# A nanobody against a bacterial protein phosphatase

Target, a bacterial protein phosphatase: MQPLFWLEEGELAGSRGPVGQNWDFDELQRSGIGAVLSLADNVAAYWPQSQFEFACIPLPSGEAPLDADLRRCVEQLPKALDFIQRQRAAGLGVLVHCESGQNRTCLLLAYYLMEHGVAPLHAVARIRAVADAAFDSHGWDQFVFDVLYALQE

Starting nanobody, numbered sequentially along the chain: EVQLVESGGGLVQAGDSLRLSCTASGRSLVFFTTAWFRQAPGKEREFVSVIIRLFDKTDYADSVRGRFSISADSAKNTVYLQMNSLKPEDTAVYYCAVKRILGKRLKVRPSEMEHWGQGTQVTVSS

Predicted structure:
């Protein structure tokens, strides 16, 4: 059983990190995933790069986000979105993961929704509907909006 | 919750300089669009200057451009307004205020500001 949730079935999914998980990569590929985006460091060796397009764009982890975390997210999230958009344009489903799948992964997926016309409040609500622990770490309920509004055009 | 305290006001002569400070506690000013407004007696609060520290963006009202400069010291969680070549028309209570960052947008109105300091009086005699 795949430990992922779909934002868009067959096209865009989120998950926790691969450490301690038992992935069936062929089943994952059959579900539509052809690209993997890691928001955590030091996990590239888990993903068979002959089967998946892969990128690592680390985002800040931990609770009680800091000033530097805001700057880092504002800098890196557009690059992460660009990877998703390129792979989707190439016809590949994308799996996004971090460590827990609750904060960084959900932040990027909320940003994806915002960049597709969903207001930040609704984007966060939609992510919580598919990942009920989204943004539950201390300080993240405020931080997600600080990031999304800072990135608004 | 963010709290703002202005300081540095006083009575000065036309042509003098003065530096105002706005020190925040509770939250870092990096999370905010920070602005100075001023209010002369019988008038509405008017925009003076704005900074978004996250993007290093600043702007000024036309009446002060070239004479005032806004800056920040992140280590002290403080925004400064350096006021040079002061004129009697600059006499007002000066207020520091913050709002949530909305991209790189620098235009702000008093009604949009979420937290205000108590103000500091600047009086410029002729």
């Amino acid at each position: 059983m795949q430990p992922l949730f779909w934002l868009e079935e067959g096209e865009l999914a989120g998950s926790r990190g691969p450490v301690g998980q038992n992935w069936d990569f062929d089943e994952l590929q059959r579900s539509g995933i052809g690209a993997v985006l890691s928001l955590a460091d030091n996990v590239a060796a888990y993903w068979p790069q002959s089967q998946f397009e892969f990128a690592c764009i680390p985002l800040p982890s931990g609770e009680a986000p800091l000033d530097a975390d805001l700057r880092r997210c504002v800098e890196q999230l557009p690059k992460a979105l660009d990877f998703i958009q390129r792979q989707r344009a190439a016809g590949l489903g994308v799996l996004v993961h971090c460590e827990s799948g609750q904060n960084r992964t959900c932040l990027l997926l909320a940003y994806y929704l915002m960049e597709h016309g969903v207001a930040p409040l609704h984007a966060v609500a939609r992510i919580r509907a598919v990942a009920d622990a989204a943004f539950d770490s201390h300080g993240w309920d405020q931080f997600v909006f600080d990031v999304l509004y800072a990135l608004q055009e | 919750e963010v709290q703002l305290v202005e300081s540095g006001g006083g009575l000065v002569q036309a042509g003098d300089s003065l530096r105002l400070s706005c020190t925040a506690s509770g939250r870092s000013l990096v999370f905010f669009t920070t602005a100075w407004f001023r209010q002369a007696p019988g008038k509405e609060r008017e925009f003076v200057s704005v900074i978004i520290r996250l993007f290093d963006k600043t702007d000024y009202a036309d009446s002060v451009r070239g004479r005032f400069s806004i800056s920040a010291d992140s280590a002290k969680n403080t925004v400064y307004l350096q006021m040079n070549s002061l004129k009697p028309e600059d006499t007002a209570v000066y207020y520091c205020a913050v709002k949530r960052i909305l991209g790189k947008r620098l235009k702000v109105r008093p009604s949009e500001m979420e937290h205000w300091g108590q103000g500091t009086q600047v009086t410029v005699s002729s």

Every structure and outcome described here came from computational prediction, and no binding was measured.

## CDR1 and CDR3 near target Asp146 and Tyr149

The first mutant changed the nanobody's Arg27 to Ser, Val30 to Gly, Phe55 to Ser and Arg100 to Phe, for a large predicted loss. It could not be placed reliably on the target. In the parent, Arg27 formed a salt bridge with target Asp146, while Val30, Phe55 and Arg100 rested against target Asp67, Val74 and Tyr149, respectively. Shrinking several contacting side chains probably removed too much, but no single mutation could be blamed.

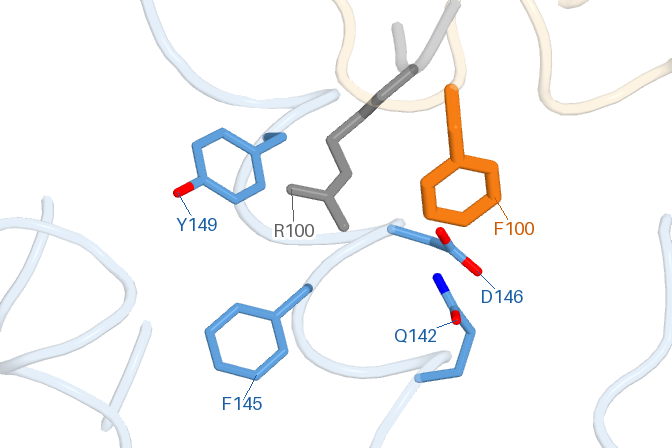
Arg100 to Phe, overlaid on the parent's pose near target Gln142, Phe145, Asp146 and Tyr149, with the old side chain gray, the new one orange and target residues blue. Only one of the repeated predictions is pictured each time, with dashes for its possible hydrogen bonds; the description keeps to bonds found in a majority of the models.

Leu102 to Asn, in CDR3, was predicted to be harmful. The leucine had lain against target Tyr149, whereas the asparagine only grazed Tyr149 and Gln152. A polar amide is a poorer partner for an aromatic ring than a hydrocarbon side chain, which may explain the loss.

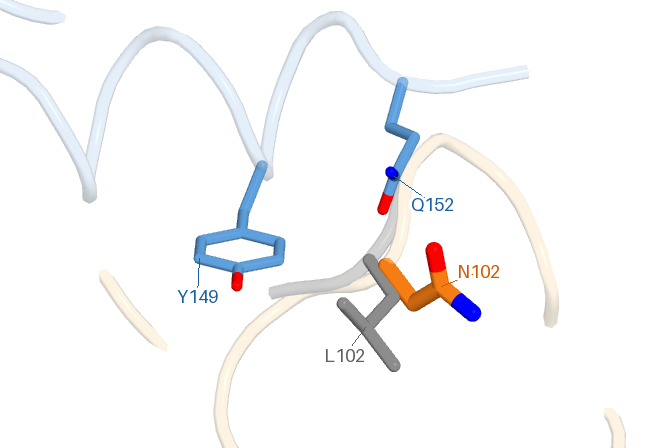
Leu102 to Asn, with target Tyr149 and Gln152.

Pairing Arg27 to Leu in CDR1 with Ile101 to Leu in CDR3 gave a large predicted loss. No dependable complex emerged. Leucine could not replace the salt bridge from Arg27 to target Asp146, and the altered branching at position 101 may have disturbed its fit against target Ala150. Either or both could have been responsible.

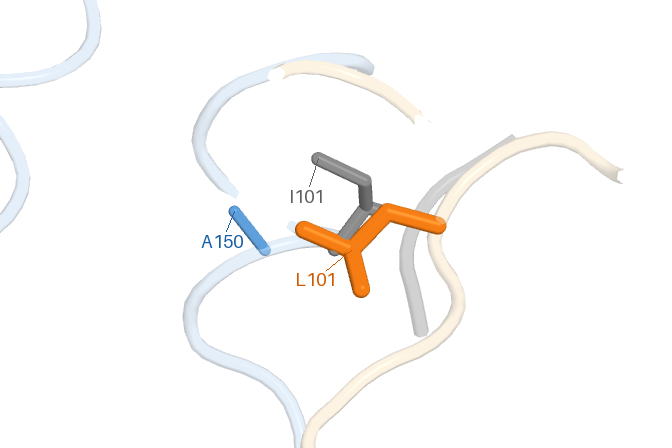
Ile101 to Leu, with target Ala150.

## CDR1 at target Asp67, Leu70 and Phe143

Phe31 to Met produced a predicted loss. The CDR1 ring had touched target Asp67, Leu70, Phe143 and Asp146, and methionine kept all of these except Phe143. Nearby, the nanobody's Val30 left target Asp67, and Ser28 hydrogen-bonded to that residue through a backbone contact in place of its earlier bond. The flexible methionine apparently filled the site less well and offered nothing in compensation.

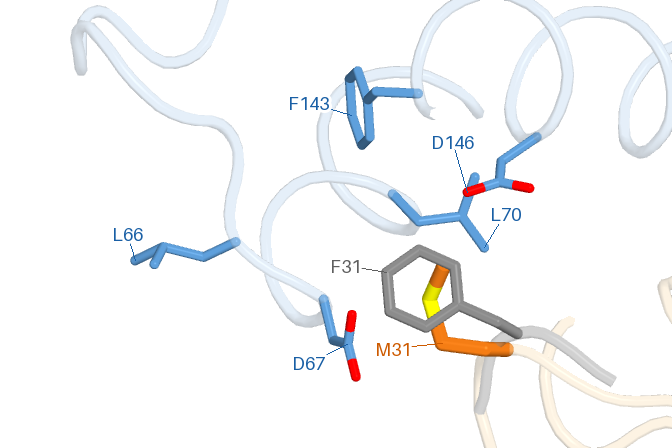
Phe31 to Met, with target Leu66, Asp67, Leu70, Phe143 and Asp146.

A mutant carrying Ser28 to Asn, Phe31 to Thr, Arg100 to Asp and Arg105 to Lys was predicted to be very harmful. Its position on the target was uncertain. Threonine was probably too short to span the Phe31 site, and Asp100 would have brought negative charge near target Asp146. The hydrogen bond from Ser28 to target Asp67 was also at risk, while Arg105 had only brushed target Glu153.

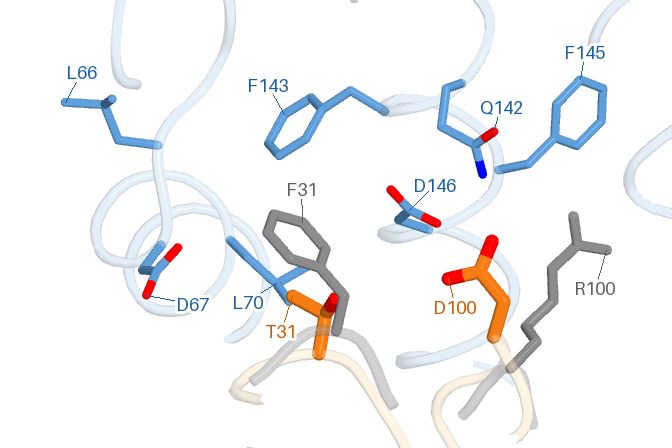
Phe31 to Thr and Arg100 to Asp, overlaid on the parent's pose near target Leu66, Asp67, Leu70, Gln142, Phe143, Phe145 and Asp146.

## CDR2 at target Arg71 and Val74, with the neighboring loops

Arg53 to Leu, Phe55 to Trp, Leu102 to Asn and Arg105 to Lys together gave a predicted gain, and this mutant became the parent. In CDR2, Arg53 had held a positive charge close to target Arg71, whereas the neutral leucine merely skimmed it. Trp55 kept the contact with target Val74 and extended to Leu151. Between them, the nanobody's Leu54 gained contact with target Val74 but lost a backbone hydrogen bond to Arg71.

In CDR3, Asn102 again only grazed target Tyr149 and Gln152, and Lys105 stayed at the fringe of target Glu153. Since Asn102 had been unfavorable alone, relieved repulsion and broader hydrophobic contact in CDR2 were the likelier sources of the gain, though neither mutation was tested separately.

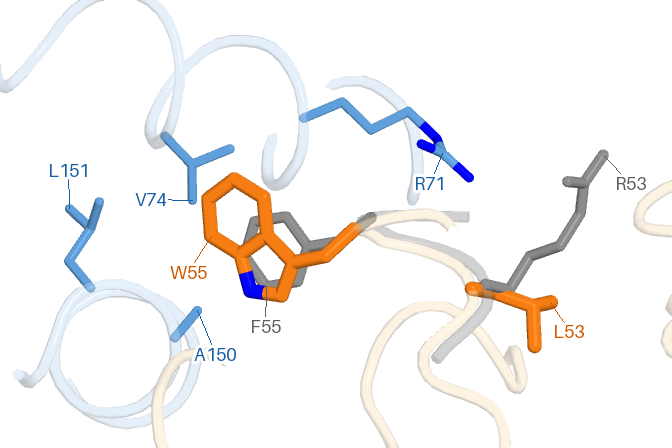
Phe55 to Trp and Arg53 to Leu, with target Arg71, Val74, Ala150 and Leu151.

A large predicted loss followed from Ser28 to Thr, Leu53 to Phe, Trp55 to His and Ile101 to Gln. The prediction settled on no trustworthy arrangement. Histidine and glutamine put polar groups where Trp55 had covered target Val74 and Leu151 and where Ile101 had met target Ala150, plausibly a poor match for that nonpolar surface. Added bulk beside target Asp67 and Arg71, from Thr28 and Phe53, may also have contributed.

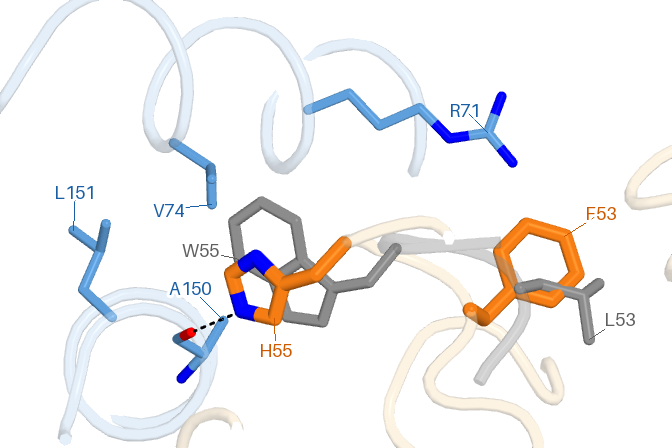
Trp55 to His and Leu53 to Phe, with target Arg71, Val74, Ala150 and Leu151.

Val30 to Ile, Phe31 to Lys, Asn102 to Pro and Lys105 to Arg were predicted to be strongly harmful in combination. The mutant lacked a reliable binding mode. In the parent, Val30 lay against target Asp67 and Arg71, and Phe31 reached target Leu70 and Phe143. Lysine gave up the aromatic ring, and proline may have constrained the CDR3 backbone near target Tyr149, but the effects could not be separated.

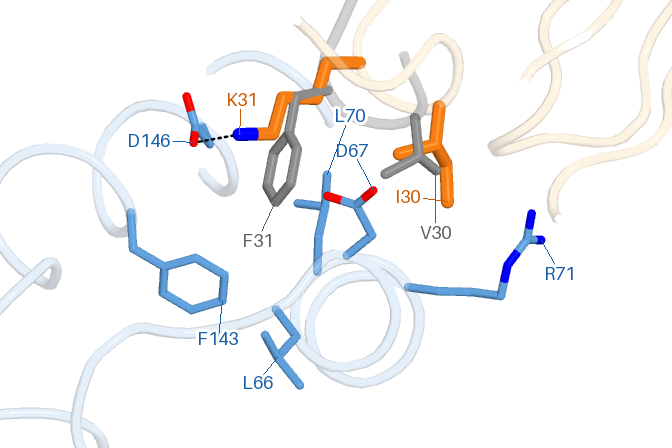
Phe31 to Lys and Val30 to Ile, with target Leu66, Asp67, Leu70, Arg71, Phe143 and Asp146.

On its own, Trp55 to Leu caused a large predicted loss. The indole had bridged target Val74 and Leu151, and without it the nanobody could not be positioned with confidence. Leucine is also hydrophobic, so that property alone seemed insufficient. Phenylalanine and tryptophan had both supported a complex, suggesting a need for a broad, nonpolar ring.

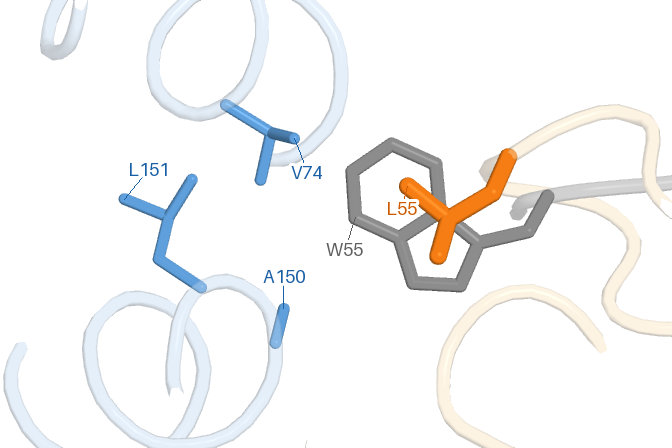
Trp55 to Leu, with target Val74, Ala150 and Leu151.

## CDR3 along target Tyr149 and Ala150

Gly103 to Phe was predicted to be severely harmful. The glycine had made a main-chain hydrogen bond with the backbone of target Tyr149, and the mutant yielded no credible complex. Glycine permits close backbone approach and unusual turns, so a bulky ring probably either collided with the target or reshaped the loop.

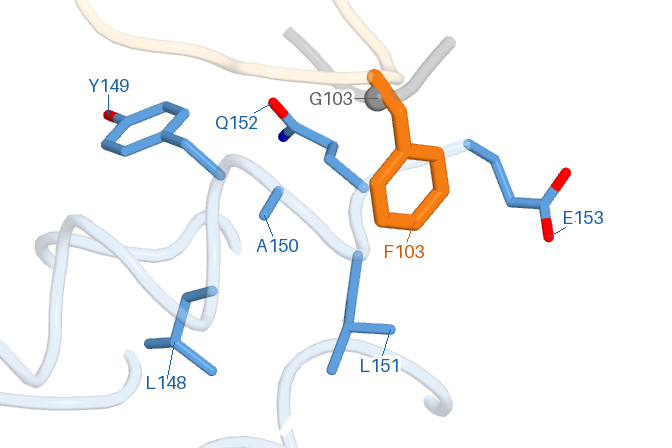
Gly103 to Phe, overlaid on the parent's pose near target Leu148, Tyr149, Ala150, Leu151, Gln152 and Glu153.

Combining Ser28 to Thr, Phe31 to Leu, Arg100 to Lys and Ile101 to Thr led to a large predicted loss. The docking became unreliable. Arg100 and Ile101 had leaned on target Tyr149 and Ala150, Ser28 had hydrogen-bonded to target Asp67, and Phe31 had reached target Phe143. The mutations were fairly conservative, but those at 31, 100 and 101 all trimmed contacting side chains, and small deficits may have added up.

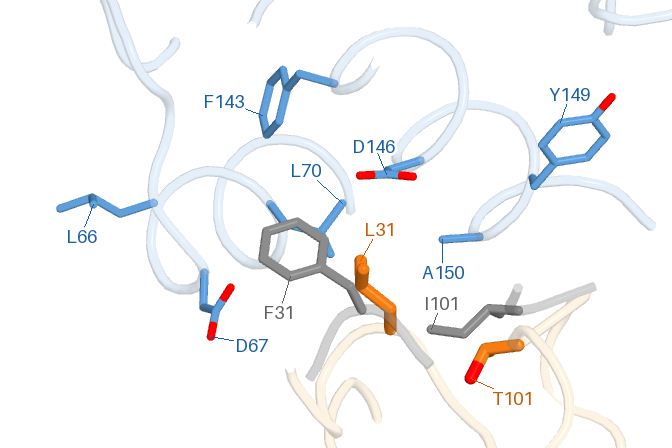
Phe31 to Leu and Ile101 to Thr, with target Leu66, Asp67, Leu70, Phe143, Asp146, Tyr149 and Ala150.

## CDR1 between target Asp67 and Asp146

Phe31 to Arg gave a predicted gain and was carried into the new parent. The ring's contacts with target Leu70 and Phe143 disappeared. Instead, arginine formed salt bridges with target Asp67 and Asp146, lay against Asp146 and hydrogen-bonded to the backbone of Pro65. Elsewhere on the nanobody, Arg27 touched target Gln142, Leu54 regained its backbone hydrogen bond to target Arg71, and Trp55 reached target Ala150. Unlike methionine, arginine could pair with the flanking acids, which probably repaid the lost hydrophobic contact.

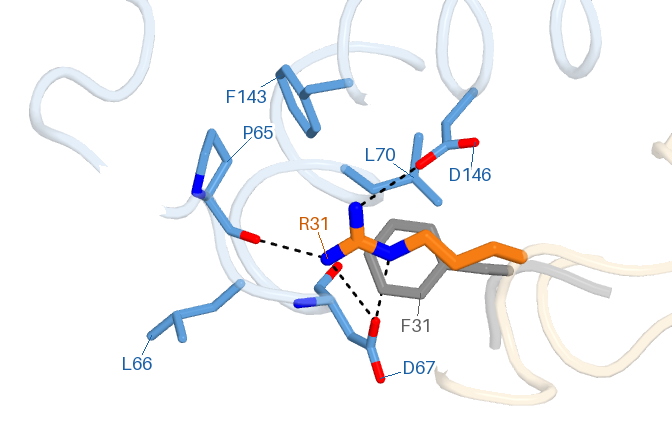
Phe31 to Arg, with target Pro65, Leu66, Asp67, Leu70, Phe143 and Asp146.

Arg31 to Phe, made alongside Lys99 to Gly in CDR3, was predicted to be helpful, and the mutant took over as parent. The restored ring traded arginine's polar bonds for contact with target Leu66, Asp67, Leu70, Phe143 and Asp146. The nanobody's Ser28 and Val30 settled against target Asp67 and Arg71, respectively. Lost were the Arg27 contact with target Gln142 and the hydrogen bonds from Leu54 to target Arg71 and from Arg100 to target Tyr149.

This mutant differed from the previous Phe31 parent only at position 99, so Gly99 accounted for its advantage over that design. Neither lysine nor glycine touched the target steadily, so direct contacts did not explain the gain; a change in how CDR3 sat was one possibility. Arg31 was never tested with Gly99.

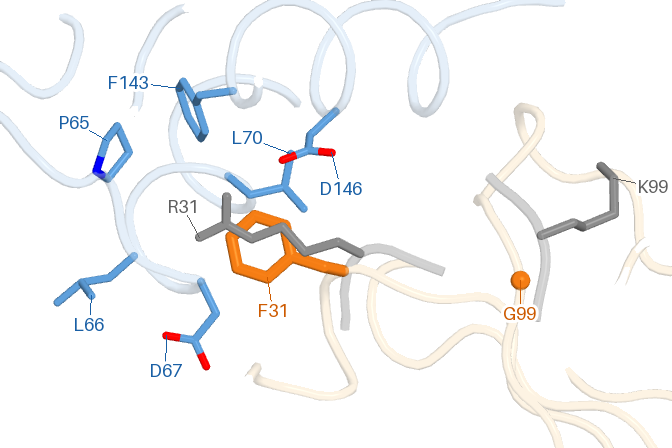
Arg31 to Phe and Lys99 to Gly, with target Pro65, Leu66, Asp67, Leu70, Phe143 and Asp146.

The prediction for Arg27 to Leu with Phe31 to Leu was a large loss. No well-defined complex remained. Both original side chains had engaged target Asp146, Arg27 through its charge and Phe31 through its ring, which also met target Leu66, Leu70 and Phe143. Leucine offered neither feature, although each mutation's share of the loss was unknown.

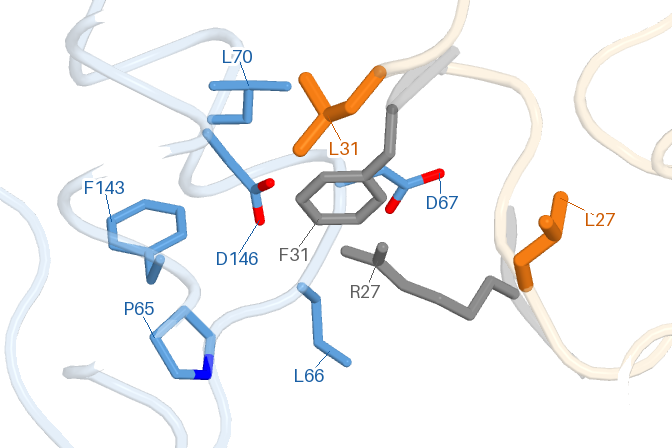
Phe31 to Leu and Arg27 to Leu, overlaid on the parent's pose near target Pro65, Leu66, Asp67, Leu70, Phe143 and Asp146.

## CDR1 and CDR2 along target Asp67 to Val74

Val30 to Leu, Phe31 to Asn, Leu53 to Phe and Leu54 to Phe were jointly predicted to be very harmful. The mutant's placement was doubtful. Val30 had fitted against target Asp67 and Arg71, Leu54 against target Leu70, Arg71 and Val74, and Leu53 at the edge of Arg71. Larger residues may have crowded this helix, while the short, neutral Asn31 probably underfilled the ring's site.

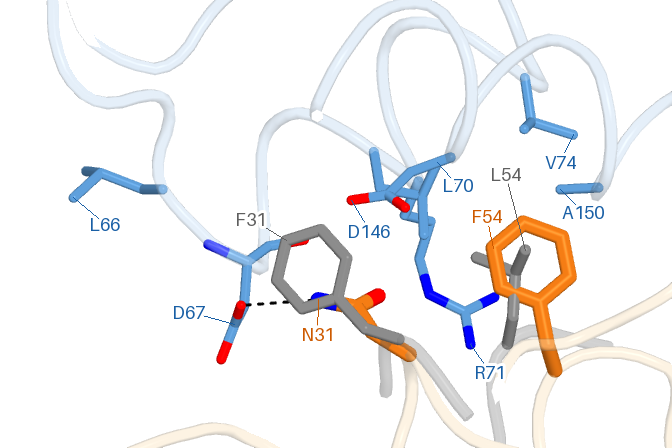
Phe31 to Asn and Leu54 to Phe, with target Leu66, Asp67, Leu70, Arg71, Val74, Asp146 and Ala150.

Ser28 to Arg resulted in a predicted loss. Serine had touched and hydrogen-bonded to target Asp67, and arginine kept the contact while forming a salt bridge. The nanobody's Leu54 recovered its backbone hydrogen bond to target Arg71, but Val30 lost Arg71, and Phe31 lost target Leu66 and Asp67. The longer side chain seemed to shift CDR1, costing more than the new charge pair returned.

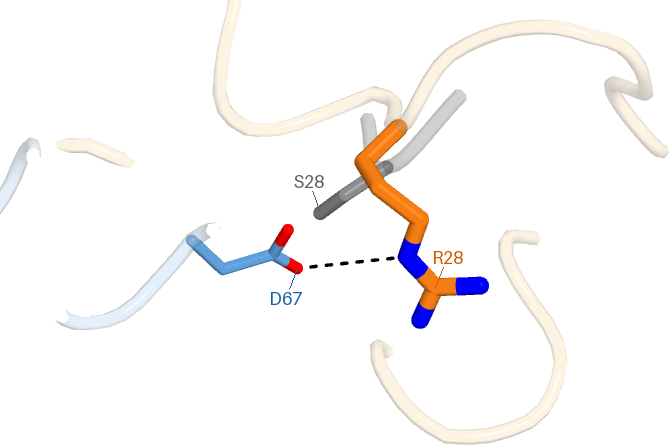
Ser28 to Arg, with target Asp67.

## The whole interface

The best design was the parent produced by Arg31 to Phe with Lys99 to Gly. Relative to the start, it carried Arg53 to Leu, Phe55 to Trp, Lys99 to Gly, Leu102 to Asn and Arg105 to Lys. It showed a large predicted gain overall and a confidently modelled interface.

Its sequence: EVQLVESGGGLVQAGDSLRLSCTASGRSLVFFTTAWFRQAPGKEREFVSVIILLWDKTDYADSVRGRFSISADSAKNTVYLQMNSLKPEDTAVYYCAVGRINGKKLKVRPSEMEHWGQGTQVTVSS

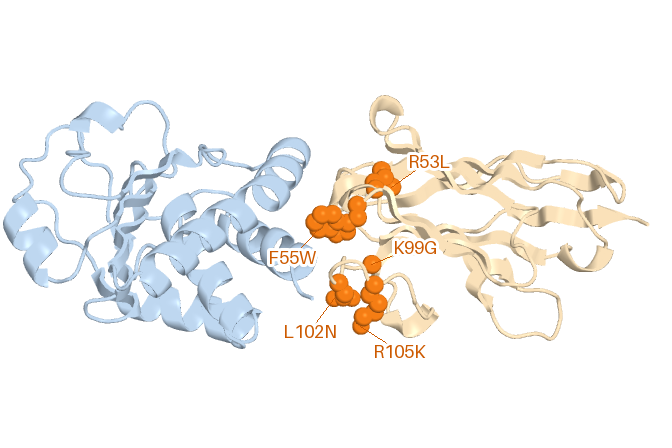
The whole final complex, with the target pale blue, the nanobody pale orange and side chains that differ from the start as orange spheres.

In CDR1, the predictions favored a nanobody with either Phe31, reaching target Leu70 and Phe143, or Arg31, pairing with target Asp67 and Asp146. Around it, the best design kept Arg27 opposite target Asp146, and the small Ser28 and Val30 against target Asp67.

In CDR2, they favored a large aromatic residue at 55 over target Val74, Ala150 and Leu151, with Leu54 along the Leu70 to Val74 helix. A neutral residue at 53 probably suited target Arg71, though that was never isolated.

In CDR3, they favored Gly99 at the loop's base and Gly103 for backbone pairing with target Tyr149, while Arg100 and Ile101 supplied contact with target Tyr149 and Ala150. Asn102 and Lys105 were carried along without evidence of benefit.

Taken singly, Arg28, Met31, Leu55, Asn102 and Phe103 were the nanobody residues that the predictions advised against. More broadly, they disfavored shrinking several contacting side chains at once, or adding a salt bridge at the expense of neighboring contacts.